The target was a DUF732 domain-containing protein from Streptomyces, possibly a single domain of it.

Target sequence: PKPSAAAPVKPATGNGIPSPDAGQQATLVRALRAVEPALVTKEDRAVSRARDVCTDIKGGKDAATVQRNARSRFEGGTVPSLTDDQAANIVTAVRSSFCG

Starting nanobody, numbered sequentially along the chain: QVQLVESGGGSVQAGGSLRLSCAASGNTSSIFTYGWFRQAPGKEREGVAALGEILGLTYYADSVKGRFTVSLDNAKNTVYLQMNSLKPEDTALYYCAASQNLLAVSKISDRDFQYWGQGTQVTVSA

Co-folded model of the target and the binder:
């Protein structure tokens, strides 16, 4: 079945920040694991952090700020220091899986 | 450090086919996107095809759609470009390139790629 052109099955609620469905979460986790396995040790935490990145994207922050914040949000604990390329890849994973 | 080595170039008559190969070695676990570029004499280098399996990216330039196919053999870390129905305007030096970026968009630029091969010549005679 074909959805209408601009209306996906589940629109965002609240402040407009979408939550990934199961398939979108699988895509997000696969991409994040490829970037750095430590990013997805706890998948529910990875999803929560990805939604925070999506908030920055939807909030209209510039690309450099979104990337810098993505690095900060995912670093820490057992996660090693992330490179600029890894941070850029985190943002791409978020956009391509569920955030747009 | 990633090294890319192209092979499979050569001369062919118009309408013919060639398959280019690009063997990747070194720290390939950090590579998310492979691309093929080409440069004809006196022209700017242009993107031809790209493949990124993590996000399902496949890109082809309009001039090669339906004729060229990019593919990846993960077991051999080798990227292929199958070129069918070749035309004289496909004559160029073909480069394999690799990127540490996921590149989910439909447009590619040589600035997005950090690693490059030396190139392999393809010559298509009328």
């Amino acid at each position: 079945p074909k959805p209408s052109a601009a209306a996906p099955v589940k629109p965002a609620t609240g402040n407009g920040i979408p939550s990934p469905d199961a398939g979108q979460q699988a895509t997000l986790v696969r991409a994040l694991r490829a970037v750095e396995p430590a990013l997805v040790t706890k998948e529910d935490r990875a999803v929560s952090r990805a939604r925070d990145v999506c908030t920055d994207i939807k909030g209209g922050k510039d690309a450099a700020t979104v990337q810098r914040n993505a690095r900060s949000r995912f670093e820490g604990g057992t996660v090693p220091s992330l490179t600029d390329d890894q941070a850029a890849n985190i943002v791409t994973a978020v956009r391509s899986s569920f955030c747009g | 450090q990633v090294q890319l080595v192209e092979s499979g170039g050569g001369s062919v008559q118009a309408g013919g086919s060639l398959r280019l190969s690009c063997a990747a070695s070194g720290n390939t676990s950090s590579i998310f996107t492979y691309g093929w570029f080409r440069q004809a004499p006196g022209k700017e280098r242009e993107g031809v095809a790209a493949l990124g399996e993590i996000l399902g990216l496949t890109y082809y330039a309009d001039s090669v759609k339906g004729r060229f196919t990019v593919s990846l053999d993960n077991a051999k870390n080798t990227v292929y470009l199958q070129m069918n129905s070749l035309k004289p305007e496909d004559t160029a030096l073909y480069y394999c390139a690799a990127s540490q970026n996921l590149l989910a968009v439909s447009k590619i630029s040589d600035r997005d790629f950090q690693y490059w091969g030396q190139g392999t010549q393809v010559t298509v005679s009328a």

All structures and binding outcomes here were predicted by a computer model, not measured.

The first mutant was L55→I/L102→I. In the starting binder, L55 in CDR2 rested against target S96, while L102 in CDR3 lay on target N89, T92 and A93 and made a backbone hydrogen bond to N89. The pair was predicted to be very harmful, and the mutant could not be placed reliably on the target. Isoleucine branches closer to the backbone than leucine, which may have fitted this helical surface poorly at either position.

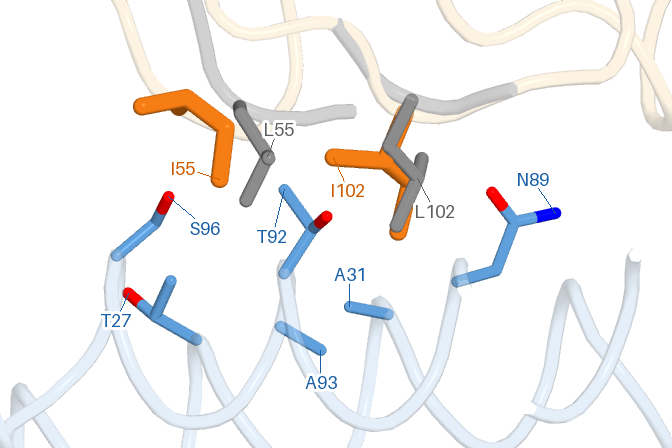
L55→I/L102→I near target T27, A31, N89, T92, A93 and S96, with old side chains gray, new ones orange and target residues blue. Dashes in these pictures mark polar contacts in a single prediction; some don't hold up in repeat predictions, and the text doesn't count them.

I54→D/N101→I changed a CDR2 residue that touched target A31 and made a backbone hydrogen bond to target R30, along with a CDR3 residue that grazed target N89. The modelled interface deteriorated sharply, leaving no dependable pose. A carboxylate beside the methyl group of A31 was a plausible cost, although the two mutations were not separated.

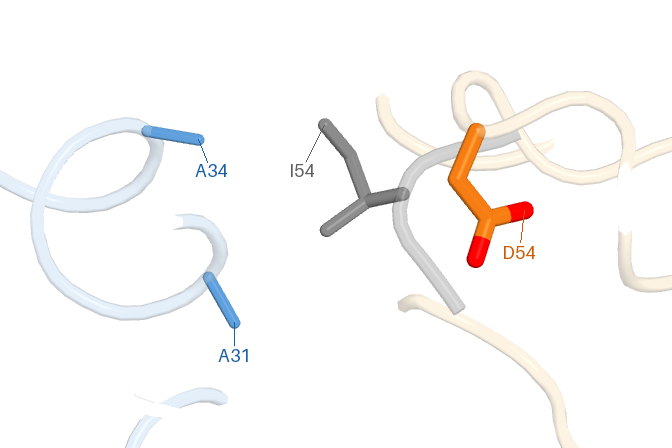
I54→D overlaid on the earlier pose, beside target A31 and A34.

Next came L55→Y/A104→G, again on the starting design. Binder L55 contacted target S96, and A104 in CDR3 only brushed target T92 and S96. The mutations were predicted to weaken binding greatly. No trustworthy contacts emerged, but tyrosine may have buried an unpaired hydroxyl, or glycine may have loosened the loop.

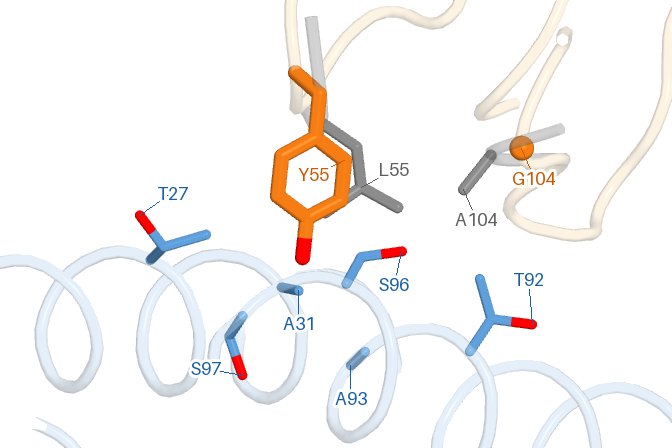
L55→Y/A104→G on the earlier pose, near target T27, A31, T92 and S96.

In G52→A/L55→F, a CDR2 glycine without a lasting target contact gained a methyl group, and the leucine against target S96 became aromatic. This was predicted to be harmful, and the starting design remained the best so far. The pose was too uncertain to show why, though alanine might have distorted a loop that relied on glycine's small size.

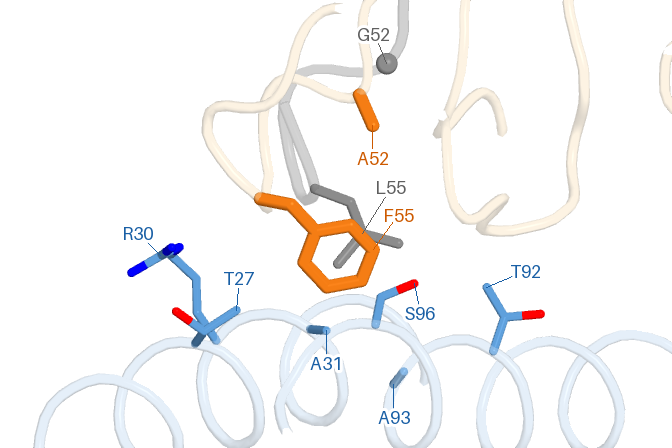
G52→A/L55→F with target T27, R30, A31 and S96.

I54→V/L55→F/Q100→R altered three contact residues. Binder I54 sat by target R30 and A31, L55 met target S96, and Q100 in CDR3 made a backbone hydrogen bond to target N89. The modelled interface improved, and all three mutations were carried forward. V54 kept the isoleucine's contacts, while F55 reached target T27 and A31 as well as S96, spanning two helical segments. R100 retained the backbone bond and lay against target D85, forming a salt bridge. Broader packing and charge pairing probably contributed, but F55 had also been in the preceding mutant, so it did not guarantee a gain.

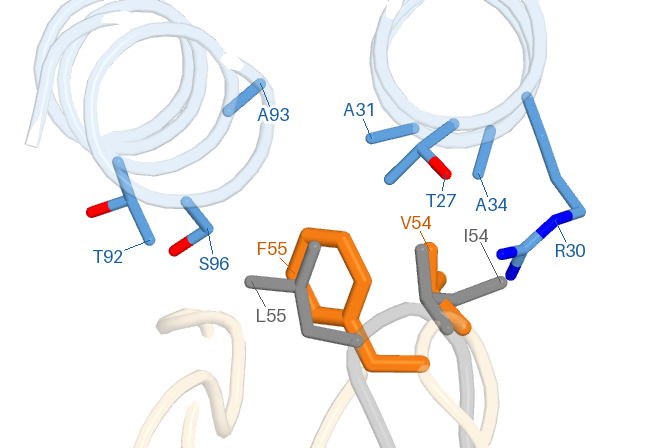
I54→V/L55→F among target T27, R30, A31, A34 and S96.

On this new background, F32→Y/R100→N/L102→T was tried. Binder F32 in CDR1 lay against target A34 and N89, R100 paired with target D85, and L102 covered target N89 and T92. Binding was predicted to weaken severely, and no reliable complex resulted. Asparagine could not supply a salt bridge and threonine offered less nonpolar surface, either of which may have undermined CDR3.

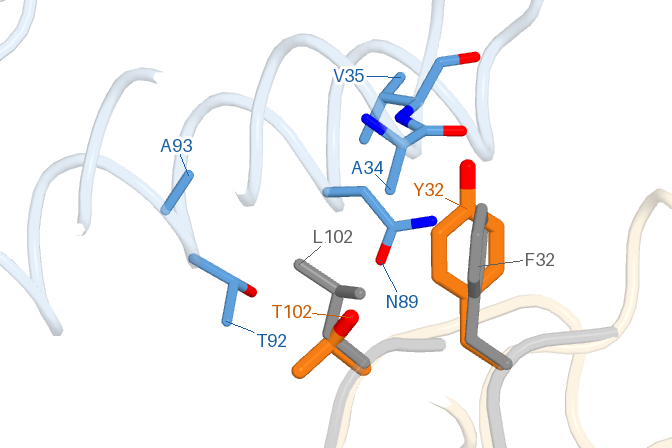
F32→Y/L102→T superimposed on the earlier pose, with target A34, V35, N89 and T92.

F32→R/V54→A/F55→D replaced the binder side chains that together covered target T27, A31, A34, N89 and S96. The combination was predicted to be highly harmful. The mutant had no convincing placement, perhaps because two rings had become charged groups and the valine had shrunk over an uncharged, alanine-rich patch.

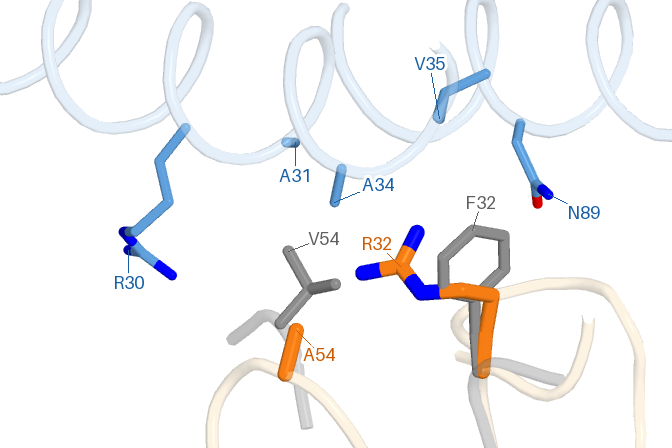
F32→R/V54→A on the earlier pose, near target R30, A31, A34 and N89.

With F32→W/V54→S/R100→N, the ring on target A34 and N89 grew, the valine on target A31 became polar, and the partner of target D85 lost its charge. The modelled interface deteriorated badly, with no pose firm enough to interpret. Crowding, reduced nonpolar contact and the missing salt bridge were all possible causes.

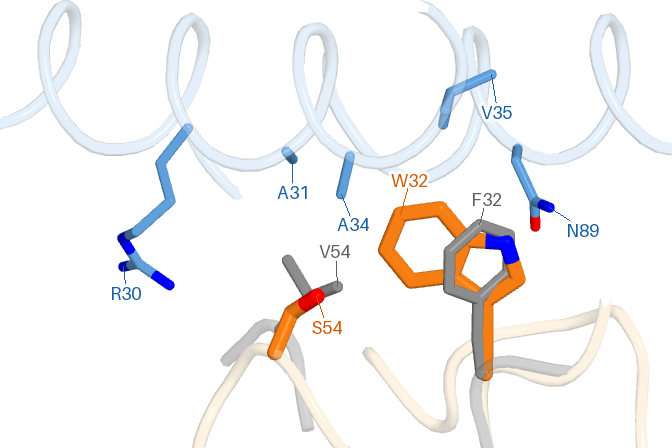
F32→W/V54→S overlaid on the earlier pose, by target A31, A34, V35 and N89.

S30→R/F32→H was confined to CDR1, where S30 had no persistent target contact and F32 touched target A34 and N89. It was predicted to strengthen binding greatly and became the best design so far. H32 kept only the A34 contact, and the binder's new R30 skimmed target T83 and Q86. These sparse contacts did not explain so large a gain. A smaller, more polar ring may have suited the site, or arginine may have been drawn toward the target's acidic E36 and D85.

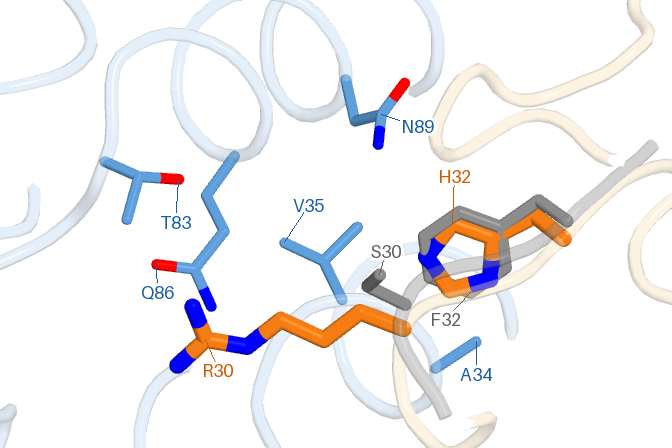
S30→R/F32→H with target A34, V35, T83, Q86 and N89.

R30→K/G56→K/L102→D followed. Binder R30 lightly touched target T83 and Q86, G56 in CDR2 grazed target P1 and K2, and L102 rested on target N89 and T92. The set was predicted to be very harmful, and the binding geometry became uncertain. Aspartate was the likeliest suspect, since it put a charge where leucine had packed against a helix, but the lysines could not be excluded.

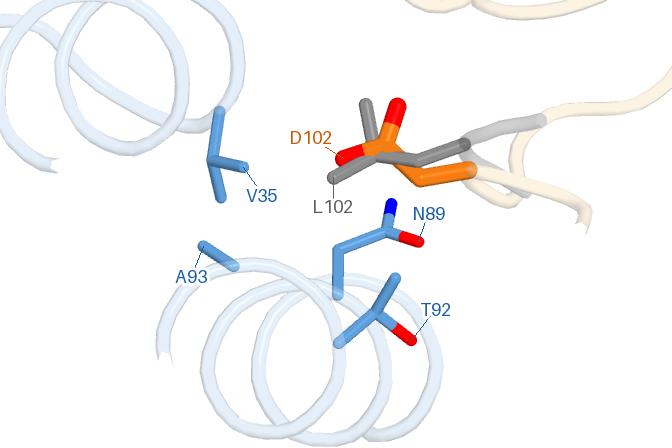
L102→D on the earlier pose, amid target V35, N89, T92 and A93.

F55→L/R100→Y restored leucine in place of the ring on target T27, A31 and S96, and replaced the arginine paired with target D85. The modelled interface deteriorated markedly. L55 made only glancing contact with those three residues, while Y100 kept the D85 packing and the backbone bond to target N89 but had no salt bridge. Binder V54 gained a contact with target A34, apparently too little to offset the lost reach and charge.

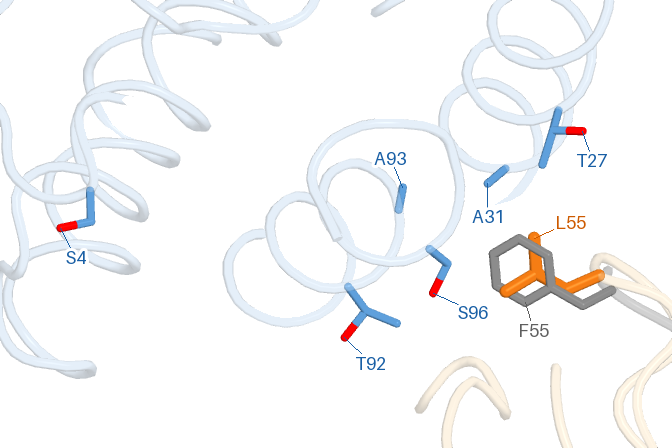
F55→L near target T27, A31, T92, A93 and S96.

In H32→Y/Q114→D, the original histidine lay on target A34, and the CDR3 glutamine had no stable partner on the target. A large weakening of binding was predicted. Y32 nevertheless stayed on A34 and added a hydrogen bond to its backbone, while D114 remained out of steady contact, so the contacts did not account for the loss. The larger ring or the added negative charge might have been responsible.

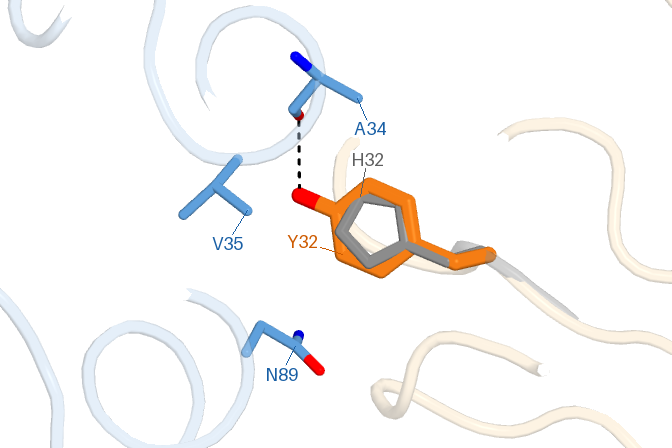
H32→Y beside target A34, V35 and N89.

V54→W/F55→Q/L57→Q reworked CDR2, in which V54 met target R30 and A31, F55 spanned target T27, A31 and S96, and L57 touched target P3. These mutations were predicted to be strongly harmful and gave no credible pose. Tryptophan may have been too bulky so close to the helix, and glutamine was probably a poor substitute for the flat face of F55.

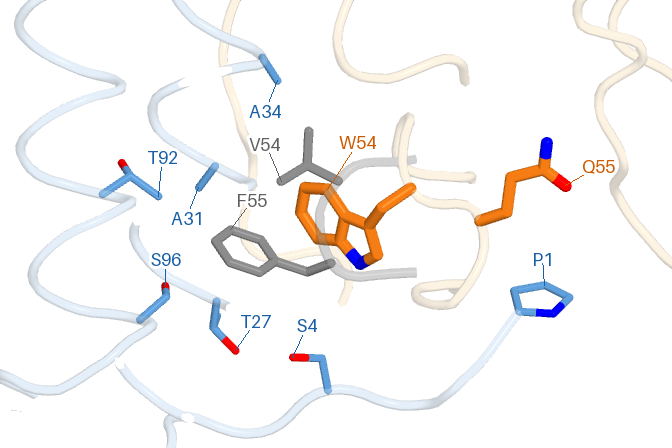
V54→W/F55→Q superimposed on the earlier pose, with target T27, A31, A34 and S96.

R30→Y/R100→L removed two binder arginines, one brushing target T83 and Q86 and the other salt-bridged to target D85. The modelled interface deteriorated steeply. Y30 just reached Q86, and L100 preserved both the packing against D85 and the backbone bond to target N89. As with tyrosine at position 100, this suggested that packing could not replace charge, although neither substitution was tested alone.

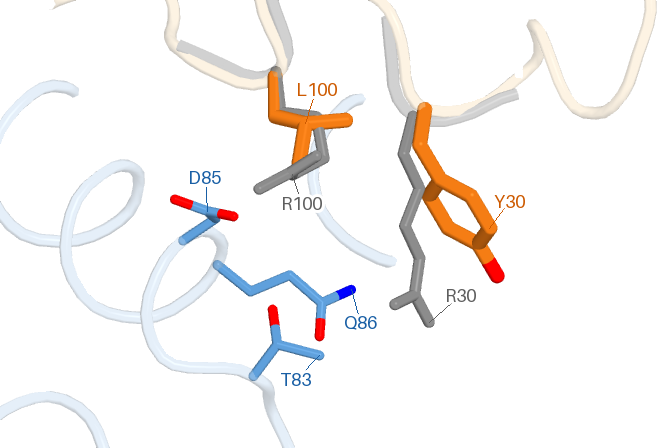
R30→Y/R100→L with target T83, D85 and Q86.

L57→I/N101→R changed the leucine on target P3 and the asparagine that grazed target D85 and N89. The pair was predicted to be helpful, and both mutations were kept. I57 had no consistent target contact, whereas R101 settled against target D85 and A88. The longer, positive side chain near an acidic residue seemed the likelier source of the gain, though it formed no salt bridge and its effect was not isolated.

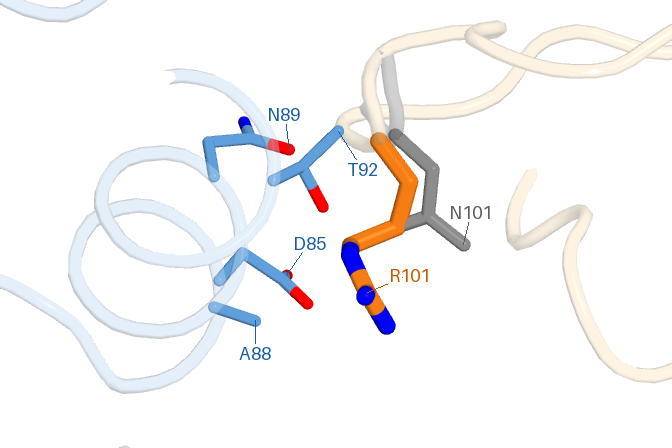
N101→R near target D85, A88, N89 and T92.

R100→D/L102→K reversed the charge facing target D85 and put lysine in place of the leucine on target N89 and T92. Both original residues also made backbone hydrogen bonds to N89. Binding was predicted to weaken drastically, and no reliable arrangement was found. Repulsion between the aspartates and partial burial of the lysine's charge were both plausible reasons.

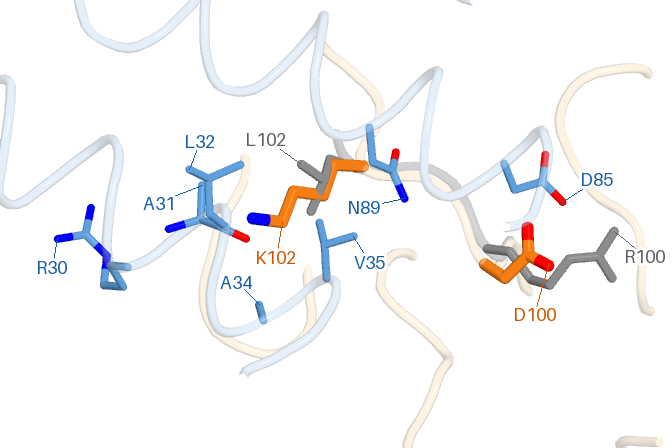
R100→D/L102→K on the earlier pose, with target A31, A34, V35, D85 and N89.

R30→A/V54→Y/R101→N involved all three binder loops. Binder R30 skimmed target E36, T83 and Q86, V54 sat by target R30 and A31, and R101 lay on target D85 and A88. The mutations were predicted to be very harmful. Without a dependable pose the cause stayed open, but tyrosine may have crowded the helix, and two positive charges were gone.

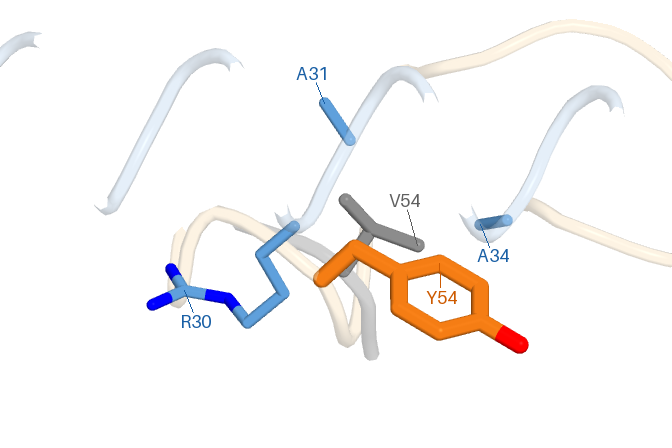
V54→Y beside target R30, A31 and A34.

R30→K/R100→G/R101→Q replaced the binder arginine near target E36, T83 and Q86 and both arginines on target D85. The modelled interface deteriorated greatly. K30 had no lasting contact, G100 kept only the backbone bond to target N89, and Q101 merely brushed N89. Losing the hold on D85 probably mattered, and glycine may also have made CDR3 more mobile.

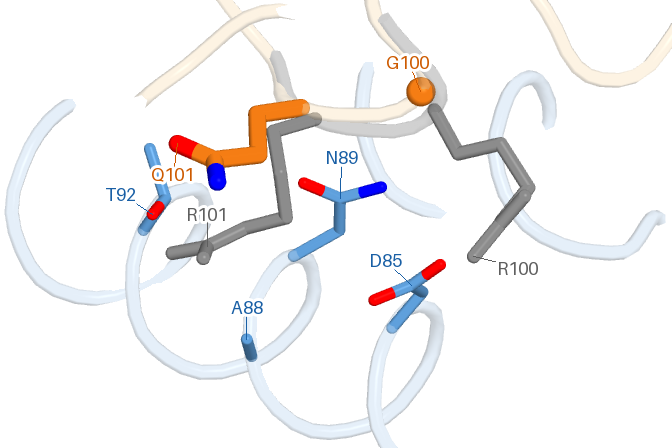
R100→G/R101→Q with target D85, A88, N89 and T92.

The best design overall carried S30→R/F32→H/I54→V/L55→F/L57→I/Q100→R/N101→R. Its interface was modelled with confidence, and together these mutations were predicted to strengthen binding greatly over the start.

Final sequence: QVQLVESGGGSVQAGGSLRLSCAASGNTSRIHTYGWFRQAPGKEREGVAALGEVFGITYYADSVKGRFTVSLDNAKNTVYLQMNSLKPEDTALYYCAASRRLLAVSKISDRDFQYWGQGTQVTVSA

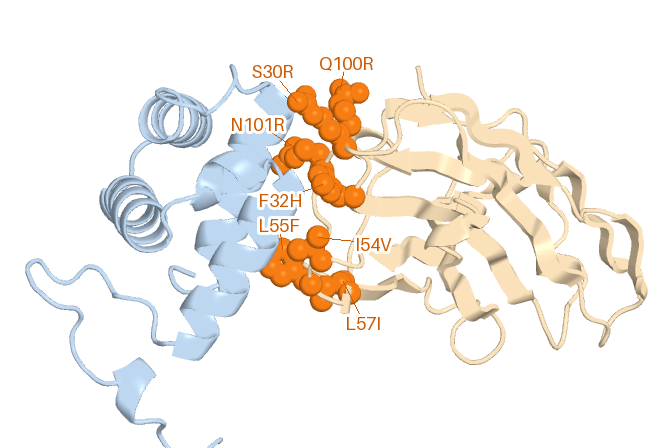
The whole final complex, with the target pale blue, the binder pale orange and side chains that differ from the start as orange spheres.

The predictions favored a binder that laid nonpolar side chains on the target's helices and brought positive charge to target D85. In CDR3, that meant arginine at 100 for the salt bridge, arginine at 101 against target D85 and A88, and leucine at 102 on target N89 and T92, with backbone hydrogen bonds from 100 and 102 to N89. In CDR2, they favored a compact valine at 54 on target A31 and phenylalanine at 55 across target T27, A31 and S96. In CDR1, they favored histidine at 32 on target A34 together with a peripheral arginine at 30.

The predictions went against designs that removed the charge at binder position 100, replaced L102, enlarged the ring at 32, put polar side chains at 55, or made 54 very small, polar or bulky. Every mutant combined several mutations, so these preferences for individual positions remained inferences.